Interviewer: What is the target?

Designer: It is a nucleotidyltransferase domain-containing protein from a Latescibacteria bacterium, possibly just one domain of it.

Interviewer: And the site?

Designer: A largely helical surface in its C-terminal half, faced by a two-helix minibinder of 63 residues. Structures and outcomes alike are computed, so every verdict rests on prediction rather than measurement.

Interviewer: Here is the target sequence: MNKELKEIVEHRRIALAYLFGSRVKGKVGDLSDYDVAVLVDGGVPYQFKYQLAYELRKALNTERVDLVILNSAPIELAYNIISTGRLIYQRSVYDRVEFEANTMSKYFDYLPVLRKQREEILKESNYERRIQRGREALRQAERMLREIRTSKGKKT

And the starting binder: DDEDIRRALDKLAEQIDDFASRFERALETADPDDPDSLDEVAEFGRMLMRLMRRYFDLAEELA

Here is the predicted structure of the unmutated complex.
């Protein structure tokens, strides 16, 4: 992260920052977007987003910066960002672990509702292979969890 | 910084325990003939493995 960006995240009380933007949009030539998501420590005043976006556009030398404030982002967007985005700044390791843990917990609470709303016919292919891979991944996870619990001796 | 790492490990352990419980419940209620049910269980499993890997990597920083 360059010097200007580092100063911005520190002065603006940013706890976490991610780059996201999953798609090559078929851009040719000079067109590019920076999709930036930030987690702010404390309250987020109305003017904060506009001020931060202005500073980022200057530091990145582009008008095409999309900014997401993670503090109030929809849970599907927040989960997508932590899962597929690239962390570019963390104030502390705990800040990242705590935010991602809370986001994952909320997303997985919501997941059964989302799944039931979608009855797409796209699932025919690879059905049996998905089942076999899922079962193997589960066995691997169970073995790993037992190893963690045994080596730590952790109590409640 | 070691204290920050220890706090992060404690939070990860809590999260791993939570997802392990969710994983066990999903497995108990999974329908072996319902691919959506198995996909959900597999997603929990992948996430649990990711959390464990992060835990081990972070714990090595204290050693």
């Amino acid at each position: 992260m360059n010097k200007e960006l580092k100063e911005i995240v520190e002065h603006r009380r940013i706890a976490l920052a991610y780059l996201f933007g999953s798609r090559v949009k078929g851009k040719v030539g000079d067109l590019s977007d920076y999709d930036v998501a930030v987690l702010v420590d404390g309250g987020v005043p109305y003017q904060f987003k506009y001020q931060l976006a202005y500073e980022l556009r200057k530091a990145l030398n582009t008008e095409r910066v999309d900014l997401v404030i993670l503090n109030s982002a929809p849970i599907e967007l927040a989960y997508n960002i932590i899962s597929t985005g690239r962390l570019i700044y963390q104030r502390s390791v705990y800040d990242r672990v705590e935010f991602e843990a809370n986001t994952m917990s909320k997303y997985f609470d919501y997941l059964p509702v989302l799944r039931k709303q979608r009855e797409e016919i796209l699932k025919e292919s690879n059905y049996e292979r998905r089942i076999q891979r899922g079962r193997e991944a589960l066995r691997q996870a169970e073995r790993m969890l037992r190893e963690i619990r045994t080596s730590k001796g952790k109590k409640t | 910084d070691d204290e920050d790492i220890r706090r992060a490990l404690d939070k990860l352990a809590e999260q791993i325990d939570d997802f392990a419980s969710r994983f066990e419940r999903a497995l108990e209620t999974a329908d072996p003939d319902d691919p959506d049910s198995l996909d959900e269980v597999a997603e929990f499993g992948r996430m649990l493995m990711r959390l464990m890997r992060r835990y081990f990597d972070l714990a090595e920083e204290l050693a």

Each variant alters the best binder so far, called the parent sequence. What does p.Phe23Leu do?

Designer: It is predicted to diminish binding. Phe23, in helix 1, has no stable partner. Leucine reaches the target's Gly134, Ala137 and Leu138, but the binder shifts, so new contacts need not mean a better fit.

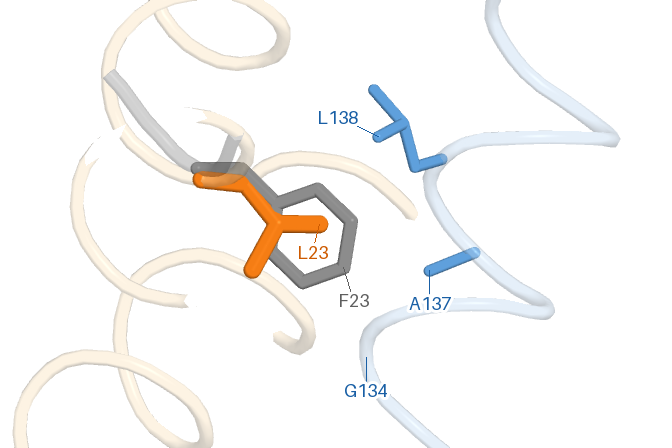
p.Phe23Leu near Gly134, Ala137 and Leu138, with the old binder overlaid on the new pose, the old side chain gray, the new orange and target residues blue. Only one of the repeated predictions is pictured each time, with dashes for its possible hydrogen bonds; the text counts only contacts that most of the models share.

Interviewer: What about p.Arg54Gln, in helix 2?

Designer: This is predicted to boost binding, and it becomes the parent sequence. Arginine pairs with the target's Glu100 but sits near its positive Arg96. Neutral glutamine only grazes Glu100, so relief from repulsion may outweigh the lost salt bridge.

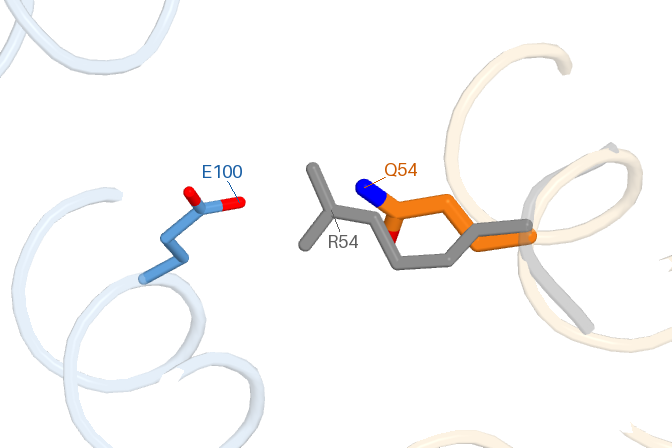
p.Arg54Gln beside target Glu100, with the old binder overlaid on the new pose.

Interviewer: And p.Arg7Leu + p.Asp18Ser?

Designer: Predicted binding diminishes sharply. Leucine keeps arginine's contact with the target's Tyr94, and serine loses only a faint touch on its Ser105. These helix 1 contacts do little to explain the drop.

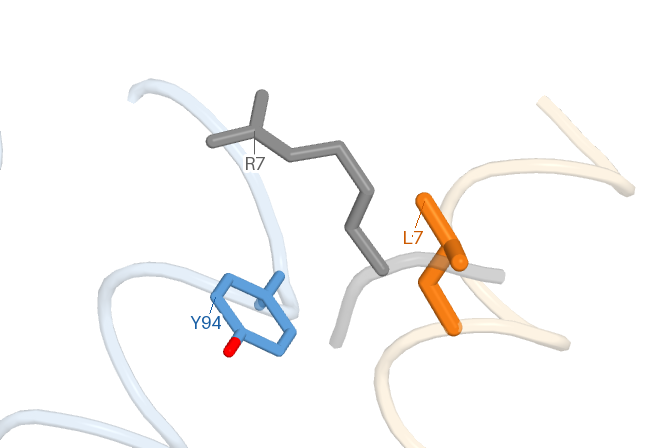
p.Arg7Leu beside target Tyr94.

Interviewer: How does p.Arg7Tyr + p.Ala30Phe fare?

Designer: It is predicted to diminish binding greatly, leaving no reliable placement. Arg7 lies against the target's Tyr94, and Ala30, in the loop, brushes its Leu138. Either new ring might fit poorly.

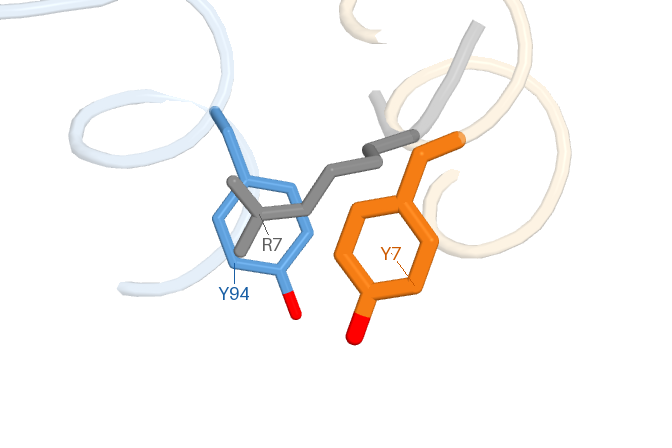
p.Arg7Tyr near target Tyr94, with the variant superimposed on the earlier pose.

Interviewer: What happens with p.Glu43Ile?

Designer: A large loss of binding is predicted, and the pose becomes uncertain. Glu43, in helix 2, hydrogen-bonds to the target's Tyr79 and touches its Phe108. Isoleucine cannot make that bond, which may matter in this parent sequence.

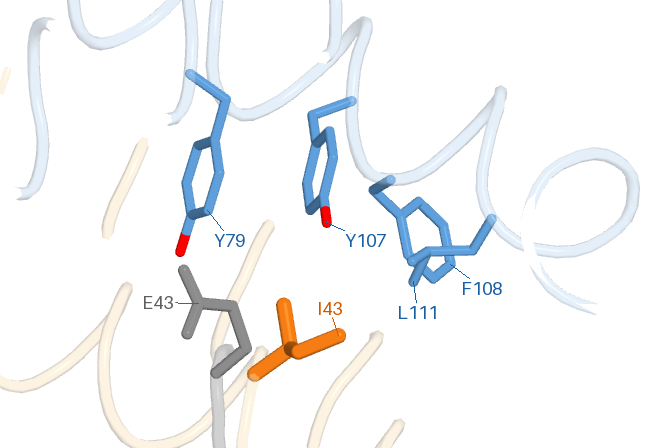
p.Glu43Ile among target Tyr79, Tyr107, Phe108 and Leu111.

Interviewer: And p.Leu12Val + p.Gln15Met?

Designer: Predicted binding is essentially unchanged, so the parent sequence stays. Valine still meets the target's Val97, and methionine its Ala101, suggesting some latitude at these helix 1 positions.

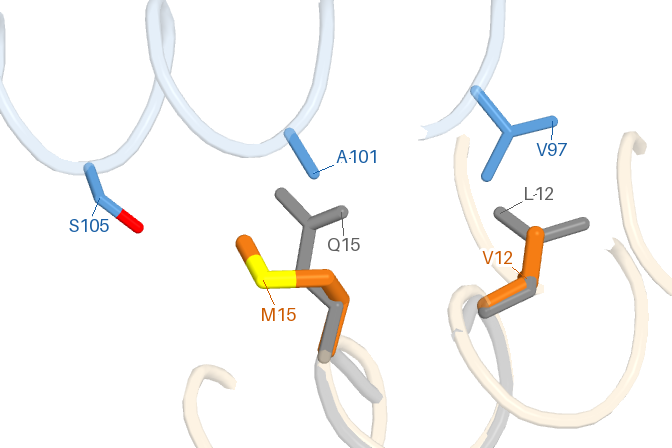
p.Leu12Val + p.Gln15Met near target Val97, Ala101 and Ser105, with the old binder overlaid on the new pose.

Interviewer: What of p.Leu38Ile + p.Met49Glu, both in helix 2?

Designer: The pair is predicted to diminish binding. Position 38 moves from the target's Gly134 to Tyr127, while 49 trades its Met144 for Ala137 and a salt bridge to Arg133. The binder shifts, and its Glu24 leaves the target's Arg149 for the like-charged Glu142, a plausible cost.

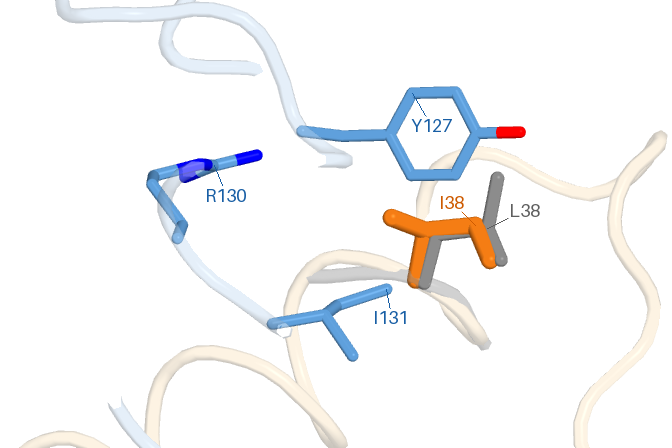
p.Leu38Ile near target Tyr127, Arg130 and Ile131, with the old binder overlaid on the new pose.

Interviewer: How about p.Pro32Gly + p.Glu43Ile + p.Phe44Met + p.Met47Gln?

Designer: Together they are predicted to diminish binding. The loop loses a backbone hydrogen bond to the target's Arg135. Positions 43, 44 and 47 all still touch its Phe108, and the bond to its Tyr79 passes from 43 to 47. No single cause can be separated out.

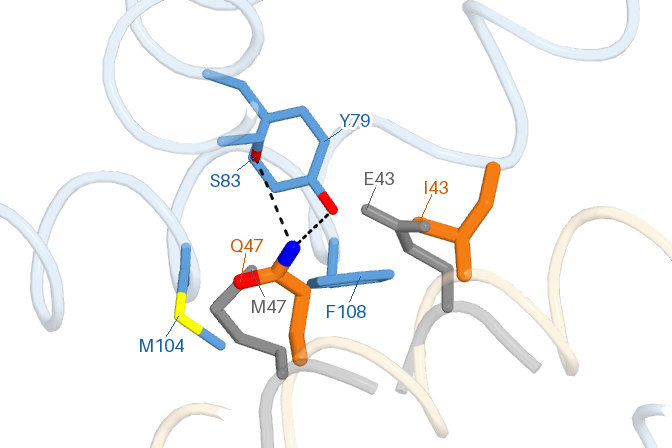
p.Glu43Ile and p.Met47Gln near target Tyr79, Ser83, Met104 and Phe108.

Interviewer: And p.Lys11Tyr + p.Phe23Leu + p.Pro35Leu + p.Glu40Asp?

Designer: This set is predicted to boost binding, and all four carry forward. Lys11 touches only the target's Val97, whereas tyrosine's broad ring also covers Tyr94 and Glu98, and the residue hydrogen-bonds to Asn102. Leu23 and Leu35 keep their predecessors' partners, and Asp40 retains the salt bridge to the target's Arg115. Tyrosine is a plausible contributor, but it is not isolated.

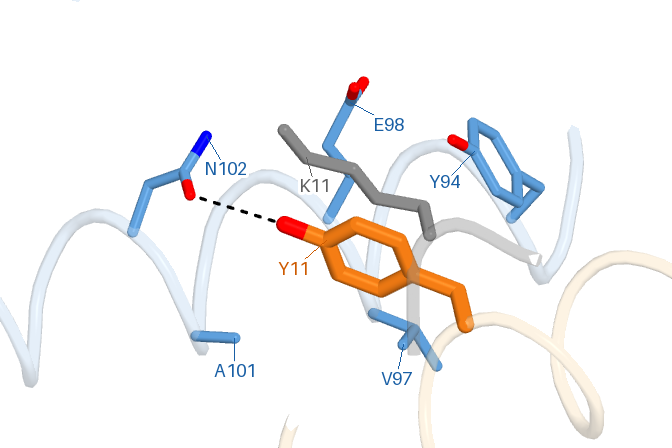
p.Lys11Tyr among target Tyr94, Val97, Glu98, Ala101 and Asn102.

Interviewer: What does p.Leu12Phe do?

Designer: Binding is predicted to diminish steeply, with no dependable pose. Leu12 rests against the target's Val97. Since the variant with valine here holds its own, the ring is probably too bulky.

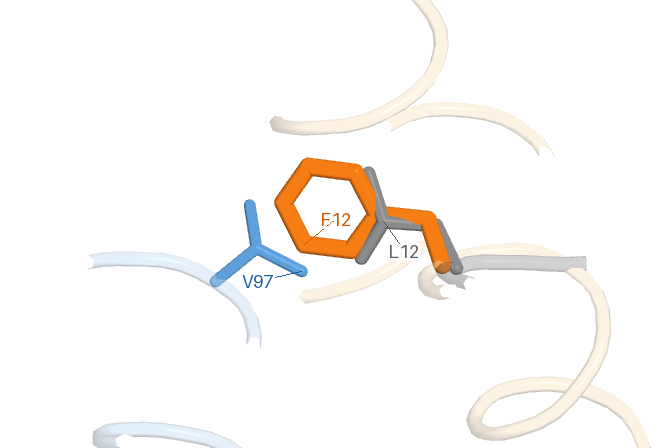
p.Leu12Phe near target Val97, with the variant superimposed on the earlier pose.

Interviewer: And p.Ala20Ile + p.Leu27Trp + p.Leu38Asn + p.Asp39Gln?

Designer: These are predicted to diminish binding greatly. Position 20 stays marginal, while the others lose their partners: the target's Leu138 and Ala141 for 27, its Ile131, Gly134 and Leu138 for 38, and its Arg115 and Arg130 for 39. Losing nonpolar contact and salt bridges together likely accounts for it.

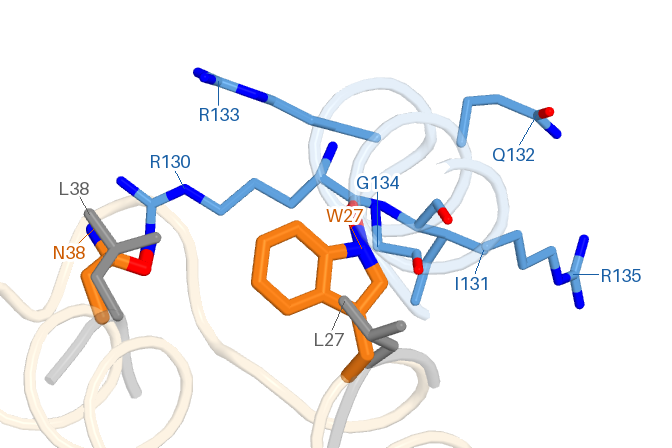
p.Leu27Trp and p.Leu38Asn with target Arg130 through Arg135, the old binder overlaid on the new pose.

Interviewer: What about p.Asp34Lys + p.Leu35Phe?

Designer: Predicted binding falls a long way. Loop position 34 has no lasting contact either way, but phenylalanine loses leucine's hold on the target's Tyr127, Arg130 and Ile131, and the binder moves. Either the bulk or the charge reversal could be responsible.

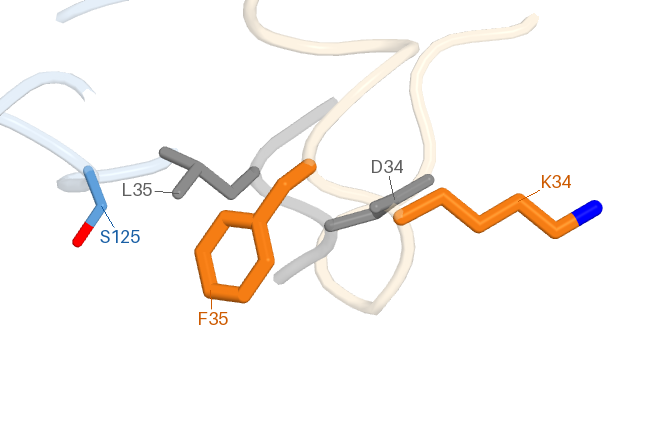
p.Asp34Lys + p.Leu35Phe with target Ser125, the old binder overlaid on the new pose.

Interviewer: How does p.Leu27Val + p.Asp39Glu do?

Designer: It is predicted to boost binding, giving a new parent sequence. Valine keeps the target's Leu138 and exchanges Ala141 for Leu145, while glutamate keeps the Arg130 salt bridge, though not the one to Arg115. The binder's Ala30 also settles against Leu138, so a smaller residue at 27 may allow a closer fit.

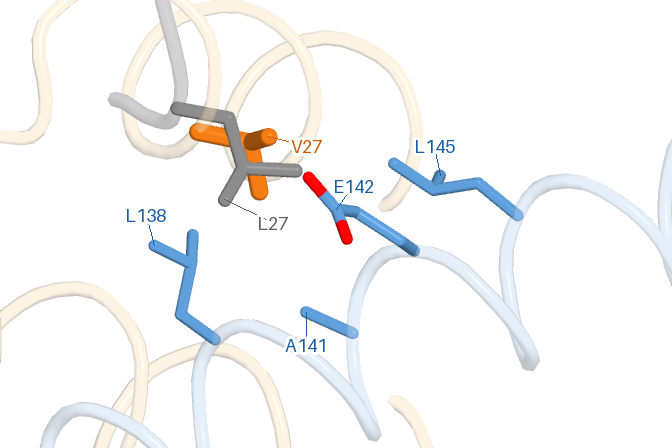
p.Leu27Val near target Leu138, Ala141, Glu142 and Leu145.

Interviewer: And p.Asp33Asn + p.Glu43Ile?

Designer: The prediction is a boost to binding, and both are kept. In the loop, Asn33 replaces a salt bridge to the target's Arg135 with a hydrogen bond, and its backbone bonds to Tyr127. Ile43 gives up the target's Tyr79 and Tyr107 but stays against the nonpolar Leu111. Given its earlier showing alone, isoleucine's effect seems to depend on the surrounding sequence.

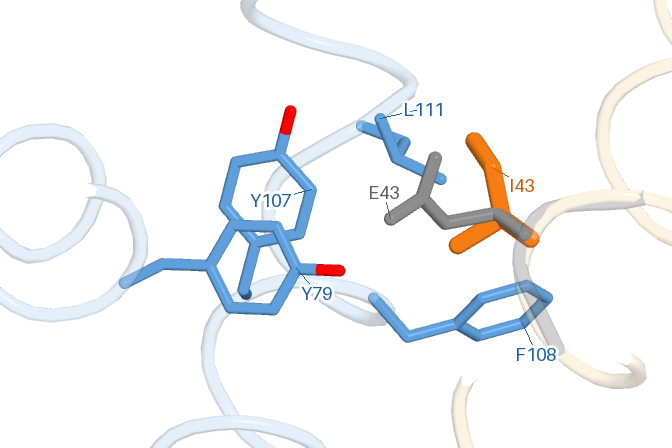
p.Glu43Ile with target Tyr79, Tyr107, Phe108 and Leu111.

Interviewer: What happens with p.Tyr11Phe + p.Met47Gln?

Designer: They are predicted to diminish binding severely, and the binder cannot be placed with confidence. Tyr11 spans the target's Tyr94, Val97 and Glu98, and Met47 lies against its Tyr79 and Met104. One substitution removes a hydroxyl, while the other makes a greasy contact polar.

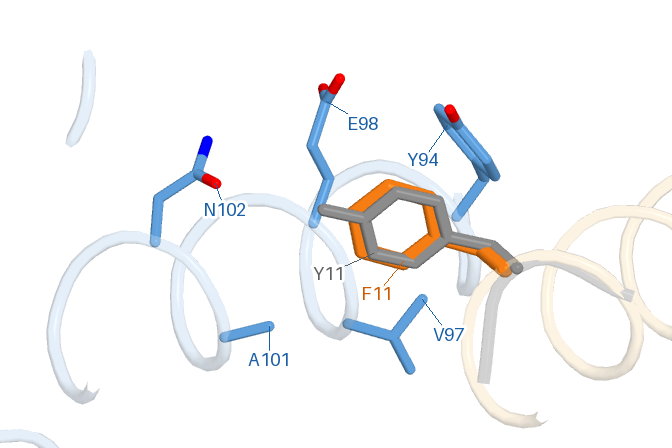
p.Tyr11Phe near target Tyr94, Val97, Glu98, Ala101 and Asn102, with the variant superimposed on the earlier pose.

Interviewer: And p.Glu61Leu?

Designer: Predicted binding holds level, and the parent sequence stands. Near the end of helix 2, neither side chain engages the target consistently.

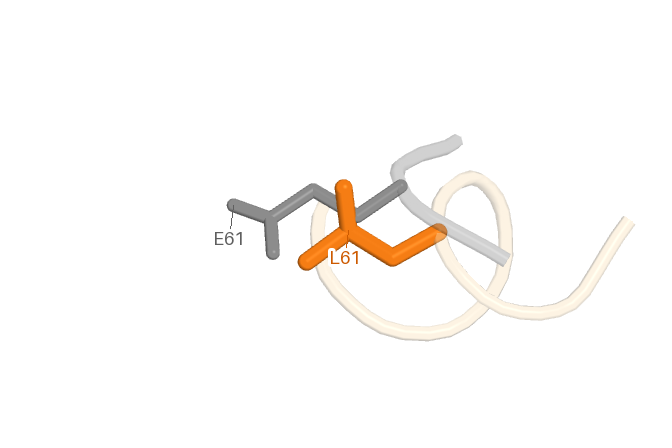
p.Glu61Leu, with no target residue close enough to draw.

Interviewer: How about p.Tyr11Phe + p.Phe44Met?

Designer: No real change in binding is predicted, and neither is adopted. Phenylalanine keeps tyrosine's three partners and adds the target's Ala101, while methionine still touches its Phe108. The hydroxyl looks dispensable, pointing to Gln47 as the likelier cause of the earlier loss.

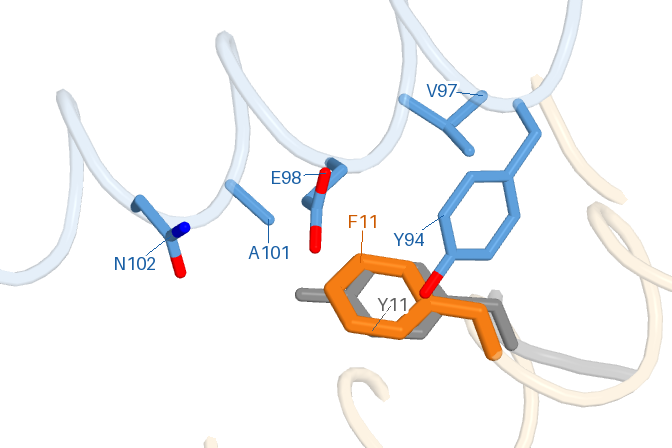
p.Tyr11Phe among target Tyr94, Val97, Glu98, Ala101 and Asn102.

Interviewer: And p.Ile5Val + p.Met47Gln?

Designer: This is predicted to diminish binding greatly. Position 5 loses only a glancing contact with the target's Val93, while 47 keeps its Met104 but loses Tyr79. Every variant with Gln47 ranks lower, suggesting a preference for nonpolar methionine, though that substitution never appears alone.

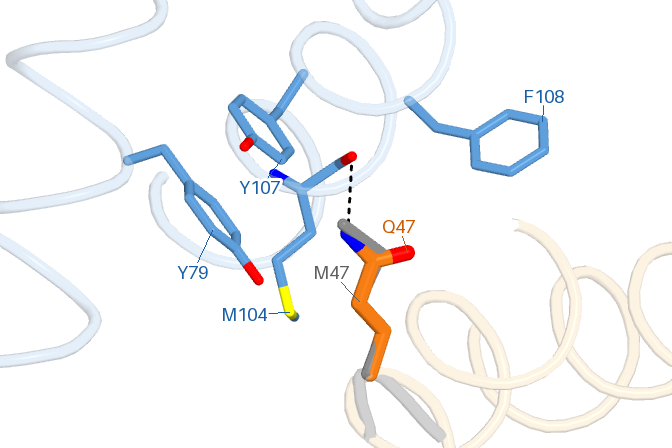
p.Met47Gln near target Tyr79, Met104, Tyr107 and Phe108.

Interviewer: Which design is best overall?

Designer: The one carrying p.Lys11Tyr + p.Phe23Leu + p.Leu27Val + p.Asp33Asn + p.Pro35Leu + p.Asp39Glu + p.Glu40Asp + p.Glu43Ile + p.Arg54Gln. It is predicted to bind far better than the start, with a confidently modelled interface.

Its sequence is: DDEDIRRALDYLAEQIDDFASRLERAVETADPNDLDSLEDVAIFGRMLMRLMRQYFDLAEELA

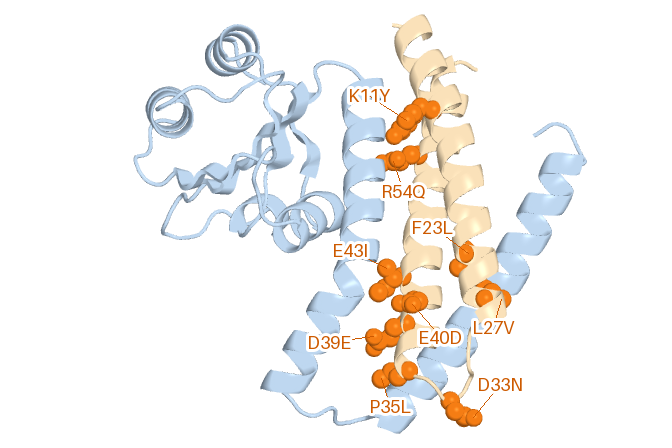
The final complex, with the target pale blue, the binder pale orange and side chains that differ from the start as orange spheres.

Interviewer: So what does this target want from a binder?

Designer: Along helix 1, the predictions favor an aromatic ring at 11 and a modest aliphatic residue at 12, both against the target's Val97. They favor compact nonpolar residues at 23 and 27 over its Leu138 to Leu145 stretch, and leucines at 35 and 38 around its Ile131. Acids at 39 and 40 suit its Arg115 and Arg130, methionine at 47 suits its Tyr79 and Met104, and neutral glutamine at 54 suits the mixed charges of its Arg96 and Glu100. Isoleucine at 43 is favored only in context, here alongside Asn33.

The predictions disfavor phenylalanine at 12 and arginine at 54. Less certainly, since the substitutions come in groups, they argue against replacing Arg7, putting large rings at 27 or 35, or making 38 or 47 polar.